The target is a YtoQ family protein from Alphaproteobacteria.

Target sequence: MVTNNNINIFLSGEIHTEWRIDIIKESKNHDLPINFFSPETNHSNSDDCGVSILGPEENKFWHDYKGASINAIKNNIQIKKSDIIIIKFGDKYKQWNAAFDAGYAIGNNKIIITLHNKELDHALKEIDASAKAVCRSNHEVIKTLKYITTGKL

Starting binder sequence: LFDYLDSLSPDEQRAFMYLALRRMRERAAATGSEPLNAVYAAFKAVLFYYDDDDDDDDDDDDDDDDDDFDFDDDDVDFFVRMIWARLQ

Computed backbone of the complex, before any changes:
Amino acid sequence: MVTNNNINIFLSGEIHTEWRIDIIKESKNHDLPINFFSPETNHSNSDDCGVSILGPEENKFWHDYKGASINAIKNNIQIKKSDIIIIKFGDKYKQWNAAFDAGYAIGNNKIIITLHNKELDHALKEIDASAKAVCRSNHEVIKTLKYITTGKL
Amino acid sequence: LFDYLDSLSPDEQRAFMYLALRRMRERAAATGSEPLNAVYAAFKAVLFYYDDDDDDDDDDDDDDDDDDFDFDDDDVDFFVRMIWARLQ
Repeated sequence: MVTNNNINIFLSGEIHTEWRIDIIKESKNHDLPINFFSPETNHSNSDDCGVSILGPEENKFWHDYKGASINAIKNNIQIKKSDIIIIKFGDKYKQWNAAFDAGYAIGNNKIIITLHNKELDHALKEIDASAKAVCRSNHEVIKTLKYITTGKL
Repeated sequence: LFDYLDSLSPDEQRAFMYLALRRMRERAAATGSEPLNAVYAAFKAVLFYYDDDDDDDDDDDDDDDDDDFDFDDDDVDFFVRMIWARLQ
């Protein structure tokens, strides 16, 4: 039996660009031994998963609670099994999920890598102080992961 | 939950999160929860992202400007309870 030596990496944060897809493709192009996980990014699935699975709700509170609870289970399982959590912070106000995941990971002593442009250095200085690396581009993420997994520069 | 915040205008998000952060800070102090405190700090960083070196909680002001955004206390409480639940 061949054992899988892949490391598990959770890709969190910014949802407005295809950055996860690009990282996954580049990892594959370099044949890196990595399994990637991410939160549900399909809004329809994320918003409606609770009622689709557990039945309709009469009010918005319980509708939102059902969905949030199931997505939390999924994310917690994936984060727990991850060796590294990479969090991308985008350049605008729609980063609340990234902030939550960063705080969750930091508060639970997980290894994090942040990905953001230099413009955010000052705002994110305390989060970056808890990170093992601060990457400025998908390319820098791939270089970091290549070294971590293969020892090659 | 974060879809709701994302649907608000930037000014509405700022006002809502200012209210939520106060309640999160109080709960983190009362419970001693390190994860809640870390999430509070991360949300604060995002809230004040464009304000340079901003330790300035007073930027808000006190504000009557929140009053243009008539958020229900129950919605703010719900958000904070949902954050807490996700951390458990």

All structures and outcomes here are computed predictions, untested by experiment.

## Mutant 1

The starting binder is the first template, the best design so far. Its Phe2 packs on target Trp96, Asn97 and Phe100, Met17 on Trp96, and Tyr49 on Leu120 and Ala123, while Asp6 grazes Lys94 and Trp96. Which binds more strongly, the template or a mutant with Phe2 to Asn, Asp6 to Ser, Met17 to Trp and Tyr49 to Gln?

The template, by a wide predicted margin. The mutant has no reliable placement, perhaps because two aromatic contacts turn polar.

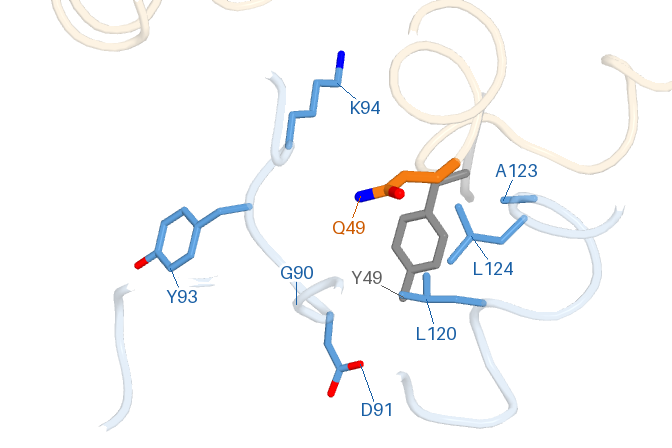
Tyr49 to Gln near target Leu120 and Ala123, with the old side chain gray, the new one orange and target residues blue. Throughout, dashed lines are the polar contacts of just the one model drawn; the description keeps to bonds found in a majority of the models.

## Mutant 2

Binder Leu5 rests on target Trp96, and Pro35 on Gly107. Where does a mutant with Leu5 to Tyr, Asp6 to Gln and Pro35 to Lys rank?

Far below the template, with no clear predicted pose. Tyrosine and lysine may be too large for these sites.

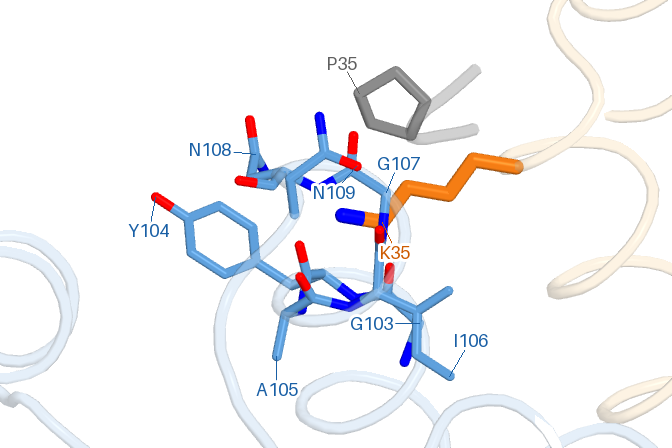
Pro35 to Lys, overlaid on the template's pose, near target Tyr104 and Gly107.

## Mutant 3

Binder Ala45 brushes target Ala123 and Ile127, and Met82 packs on Tyr65. Would you keep Phe2 to Ile, Ala45 to Leu and Met82 to Ile?

Drop them; predicted binding suffers badly and the pose is uncertain. All three stay hydrophobic, suggesting that shape matters too.

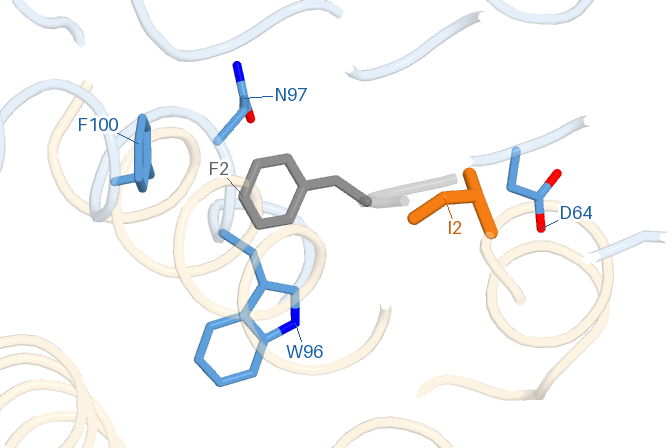
Phe2 to Ile, overlaid on the template's pose, near target Trp96 and Phe100.

## Mutant 4

Binder Phe2 and Leu5 both touch target Trp96. Do Phe2 to His and Leu5 to Ile gain or lose affinity?

They lose much of the predicted affinity, leaving no dependable pose. A more polar ring and an earlier-branching side chain may cover the tryptophan poorly.

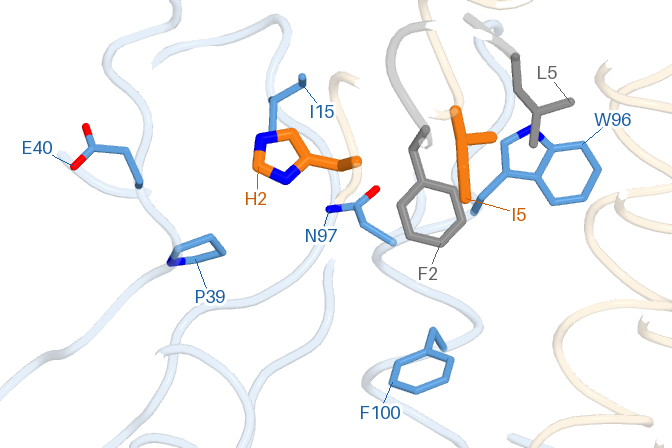
Phe2 to His and Leu5 to Ile, with target Trp96, Asn97 and Phe100.

## Mutant 5

In the binder, Phe43 lies on target Trp96, Ala99 and Phe100, and Arg86 on Ala68 and Phe100. Is the template stronger, or a mutant with Phe43 to Met and Arg86 to Phe?

The template is predicted to be far stronger. The mutant cannot be placed with confidence, so the two effects remain entangled.

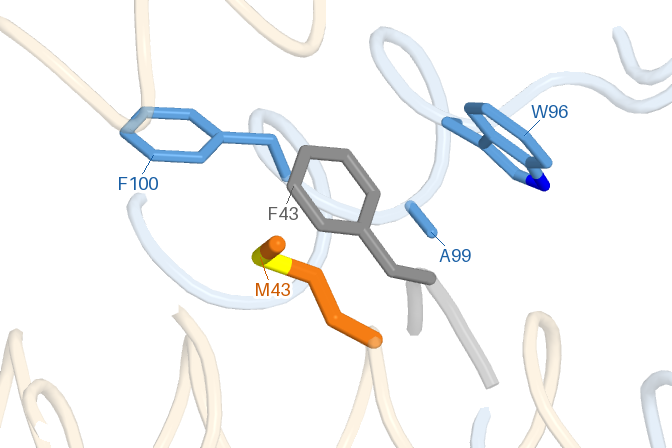
Phe43 to Met, with target Trp96, Ala99 and Phe100.

## Mutant 6

Binder Val46 packs on target Gln95, Trp96 and Ala99; Tyr50 skims Asp91 and Tyr93, and Asp52 skims His122. How does a mutant with Val46 to Tyr, Tyr50 to Glu and Asp52 to Tyr rank?

Below the template, the prediction says. Tyr46 adds target Lys94, Leu124 and a hydrogen bond to the Gln95 backbone, while the other two contribute little contact. But binder Ala38 leaves target Ile106 and Ala42 leaves Ala99, so the bigger ring may pry their helix away.

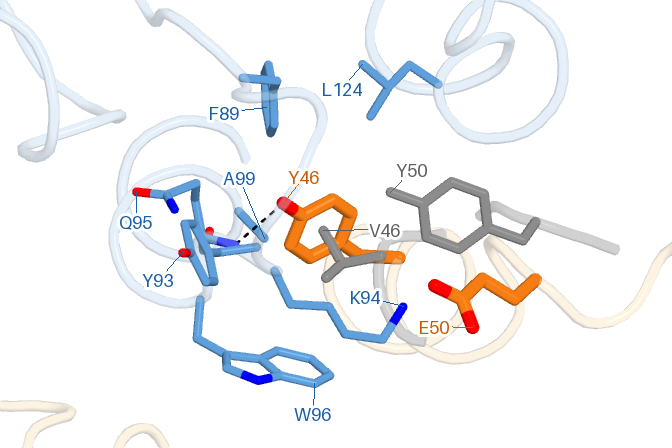
Val46 to Tyr and Tyr50 to Glu, with target Lys94, Gln95 and Trp96.

## Mutant 7

Binder Asp6 and Asp52 only graze the target, whereas Arg86 packs against it. Are Asp6 to Arg, Asp52 to Leu and Arg86 to Met worth keeping?

No; predicted binding falls steeply, with no settled pose. All three alter charge, and none can be blamed alone.

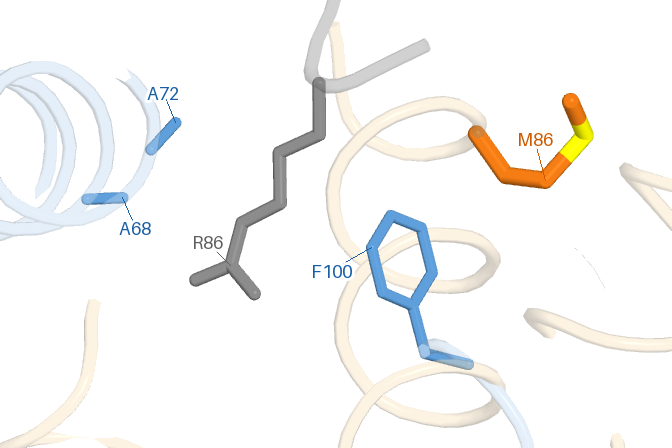
Arg86 to Met, overlaid on the template's pose, near target Ala68 and Phe100.

## Mutant 8

Binder Pro10 and Ala20 make no steady contact, and Glu34 just reaches target Gly107. What do Pro10 to Asp, Ala20 to Val, Glu34 to Gln and Arg86 to Phe do to affinity?

They lower it greatly in the prediction. Yet Asp10 forms a salt bridge with target Lys94, and Phe86 packs on Ala68, Ser69 and Phe100. These contacts don't explain the loss, though losing Arg86 is common to mutants 5, 7 and 8.

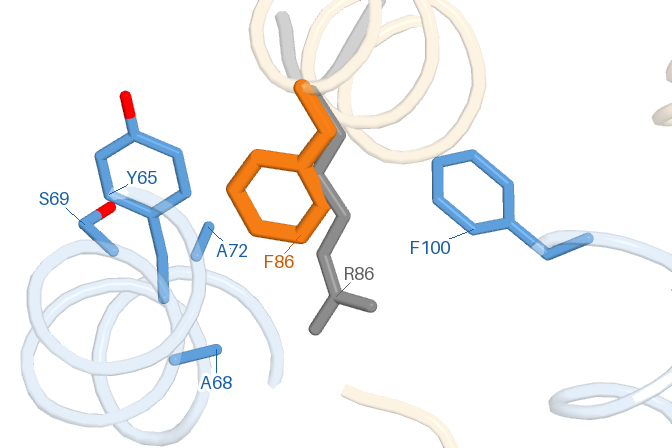
Arg86 to Phe, with target Ala68, Ser69 and Phe100.

## Mutant 9

Binder Phe2 is well packed, Tyr50 marginal and Pro10 out of contact. Does the template bind better, or a mutant with Phe2 to Leu, Pro10 to Leu and Tyr50 to Asp?

The template is expected to bind far better; the mutant's position is unresolved. Leucine may be a poor substitute for a flat ring against the target's aromatics.

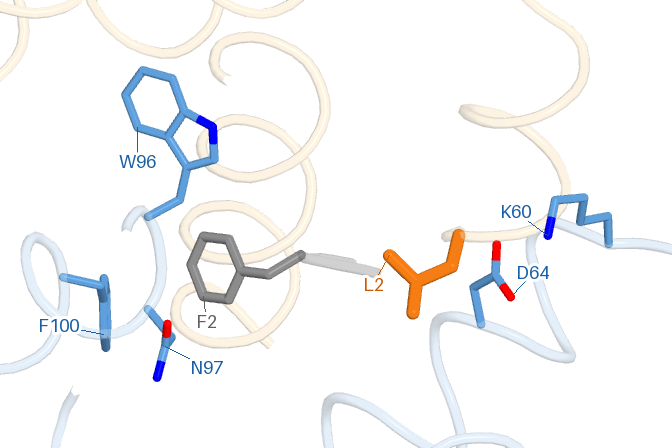
Phe2 to Leu, overlaid on the template's pose, near target Trp96 and Phe100.

## Mutant 10

Binder Val39, Phe43 and Ile83 all touch target Phe100. Where do Glu34 to Asn, Val39 to Ala, Phe43 to Ala and Ile83 to Thr place the design?

Far below the template, without a trustworthy predicted pose. Three smaller side chains probably leave Phe100 poorly covered.

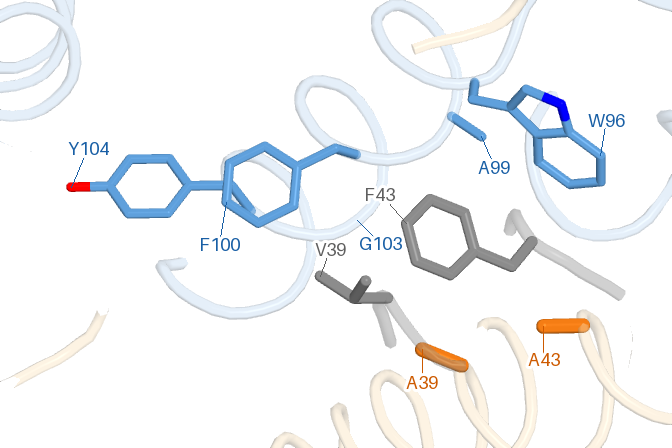
Val39 to Ala and Phe43 to Ala, overlaid on the template's pose, near target Phe100.

## Mutant 11

Binder Ala38 sits on target Gly103 and Ile106, and Leu47 joins Phe43 on Trp96. Would you keep or drop Ala38 to Ile, Phe43 to Asp and Leu47 to His?

Drop them; predicted binding collapses and no clear pose emerges. Burying aspartate against aromatic rings is likely costly, and isoleucine may crowd Gly103.

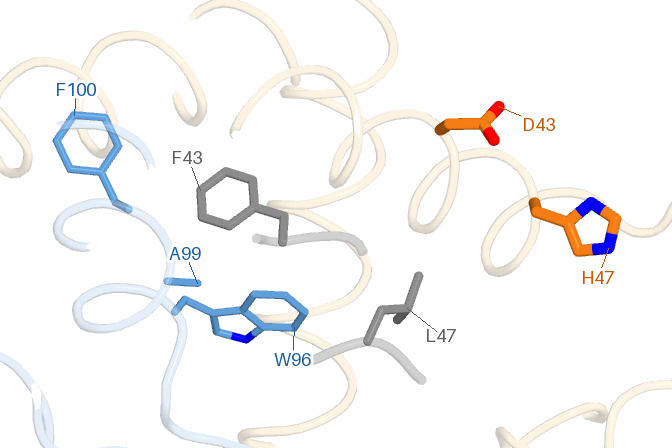
Phe43 to Asp and Leu47 to His, overlaid on the template's pose, near target Trp96.

## Mutant 12

Neither Leu1 nor Asp53 of the binder steadily touches the target. Do Leu1 to Met and Asp53 to Gly gain or lose affinity?

They gain predicted affinity, and this mutant becomes the template. Neither new residue makes steady contact, but binder Asp51 acquires a salt bridge with target Lys94. Glycine may let the loop bend toward it.

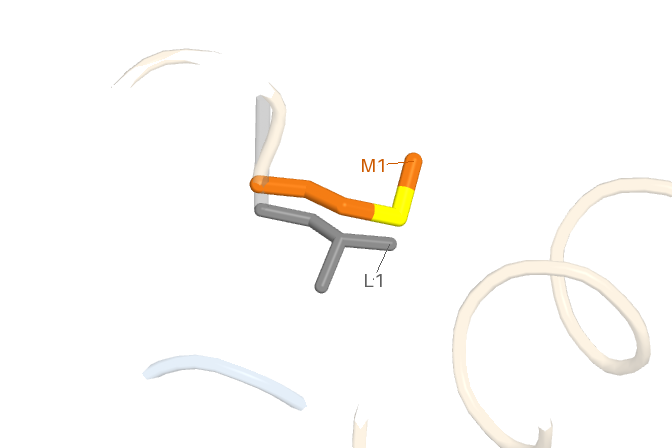
Leu1 to Met, with no target residue close enough to draw.

## Mutant 13

Binder Ala42 nestles against target Ala99 and Ile127, Leu47 touches Trp96, and Gln88 has no steady partner. Which is stronger, the template or a mutant with Ala42 to Tyr, Leu47 to Val and Gln88 to Asn?

The template, by far, in the prediction. The mutant finds no convincing pose, plausibly because tyrosine overfills an alanine-sized space.

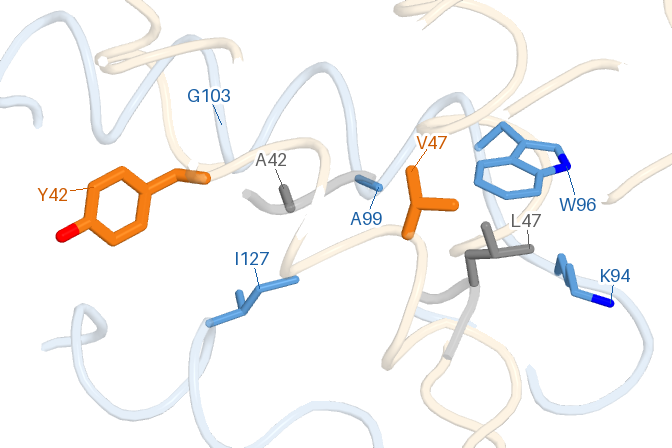
Ala42 to Tyr and Leu47 to Val, overlaid on the template's pose, near target Trp96 and Ala99.

## Mutant 14

Binder Phe2 and Ala42 both meet largely nonpolar target surface. How should Phe2 to Lys with Ala42 to Asp be ranked?

Far below the template, with an unreliable predicted pose. Both charges would probably shed water without adequate compensation.

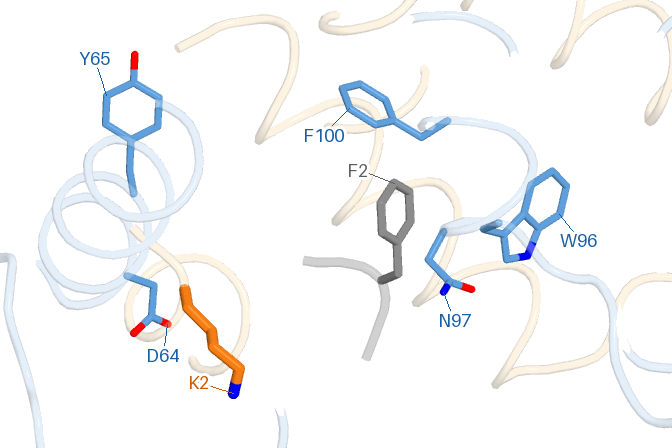
Phe2 to Lys, overlaid on the template's pose, near target Trp96 and Phe100.

## Mutant 15

In this template, Pro10 grazes target Lys94, Pro35 packs on Gly107, and Tyr49 on Ala123. Would you keep Pro10 to Asp, Pro35 to Thr and Tyr49 to Ile?

Keep them; predicted binding improves, making this the template. Thr35 adds target Tyr104 and hydrogen-bonds to the Gly107 backbone, which proline's side chain cannot do. Ile49 packs on target Leu120, Ala123 and Leu124, and binder Val46 reaches Phe89. Asp10 only grazes Lys94, so the other two mutations seem likelier contributors.

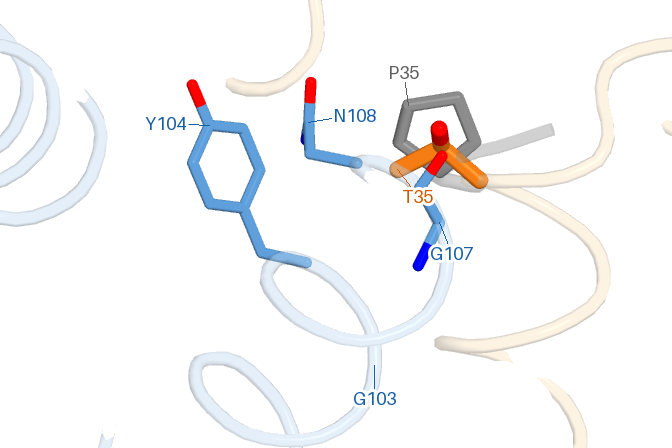
Pro35 to Thr, with target Tyr104 and Gly107.

## Mutant 16

Binder Tyr4 now packs on target Phe61 and makes a backbone hydrogen bond to Asp64; Leu47 touches Trp96, and Phe16 has no steady contact. Does affinity rise or fall with Tyr4 to Glu, Phe16 to Tyr and Leu47 to Glu?

Predicted affinity falls sharply. Glu4 sits near target Asp47, and Glu47 scarcely reaches Trp96. Binder Asp3 and Phe48 gain contacts, but Met1, Val46 and Ile49 lose some. Charge repulsion and poorer packing likely combine.

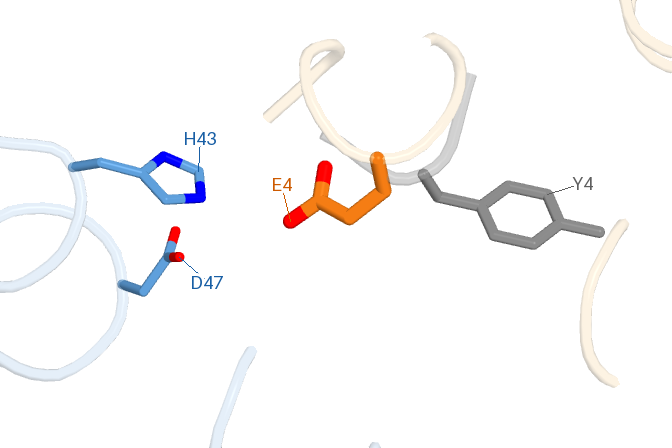
Tyr4 to Glu near target His43 and Asp47, with the old binder overlaid on the new pose.

## Mutant 17

Binder Tyr50 now lies along target Lys92 to Lys94, hydrogen-bonding to the Tyr93 backbone. Phe43 covers Trp96, Ala99 and Phe100, Leu47 touches Trp96, and Leu87 touches Phe100 and Tyr104. Which binds better, the template or a mutant with Phe43 to Met, Leu47 to Lys, Tyr50 to His and Leu87 to Val?

The mutant appears stronger in the prediction and becomes the template. His50 hydrogen-bonds to the backbone of target Gly90, Asp91 and Lys92. Lys47 keeps Trp96, probably through its long carbon chain, and makes a backbone hydrogen bond to Lys94. This hold on the loop may outweigh Met43 losing target Phe100 and Val87 losing Tyr104. Met43, also present in mutant 5, is evidently tolerable here.

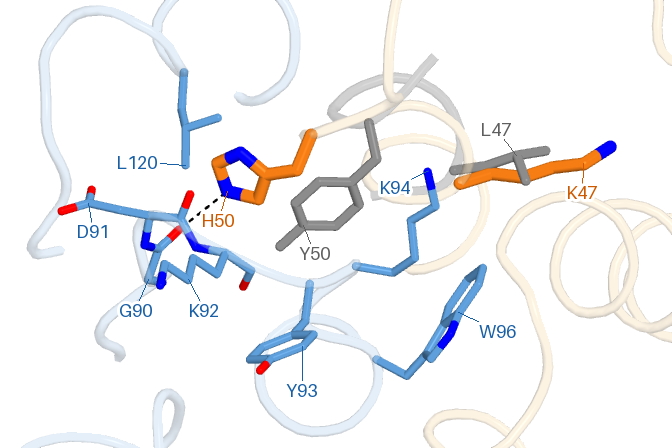
Tyr50 to His and Leu47 to Lys, with target Gly90 to Lys94 and Trp96.

## Mutant 18

Binder Asp3 sits near the like-charged target Asp47. Ile49 packs on Lys94, Gln95 and Leu120, with a backbone hydrogen bond to Lys94; Phe78 covers Phe61, Trp62 and Tyr65; Ile83 touches Phe100. Where do Asp3 to Asn, Ile49 to Ser, Phe78 to Met and Ile83 to Leu rank?

Below the template in predicted binding. Asn3 hydrogen-bonds to target Asp47, and Met78 and Leu83 keep the same partners. But Ser49 touches only Ala123, while binder Val46 loses target Phe89 and His50 its packing on Lys92. Serine may be too small to anchor this loop.

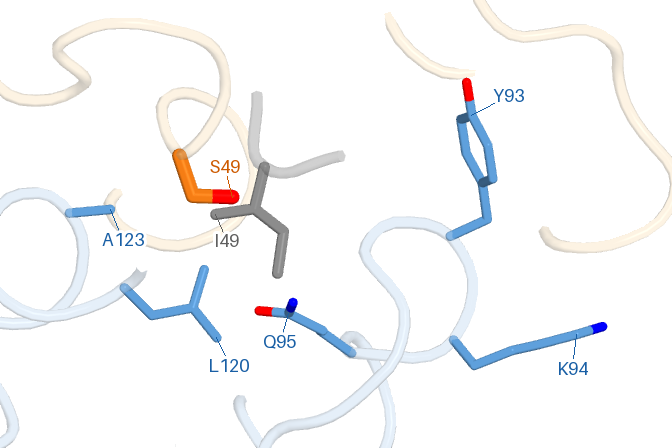
Ile49 to Ser, with target Lys94, Leu120 and Ala123.

## What the target wants

The best design is mutant 17, which also carries the mutations of mutants 12 and 15 and is predicted to bind far better than the starting binder.

Final sequence: MFDYLDSLSDDEQRAFMYLALRRMRERAAATGSETLNAVYAAMKAVKFIHDDGDDDDDDDDDDDDDDDFDFDDDDVDFFVRMIWARVQ

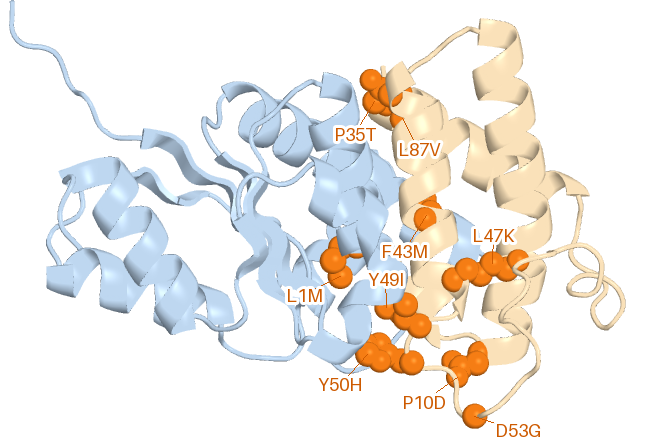
The final complex, with the target pale blue, the binder pale orange and side chains that differ from the start as orange spheres.

Because mutations come in groups, each preference is an inference. The predictions favor hydrophobic cover for target Trp96 and Phe100, from binder Phe2, Leu5, Met17, Val39, Met43, Val46 and Ile83. Every mutant replacing Phe2 fares far worse, as does every one replacing Arg86, which finally forms a salt bridge with target Asp101. Binder Tyr4 and Phe78 supply aromatic packing on target Phe61.

They also favor small residues at binder positions 38 and 42, a hydrogen-bonding threonine at 35, and a grip on the target's Gly90 to Gln95 loop through Lys47, hydrophobic Ile49, His50 and acidic Asp51. They disfavor bulk at 38, 42 and 46, acids at 4, 42, 43 and 47, and polar replacements such as serine or glutamine at 49.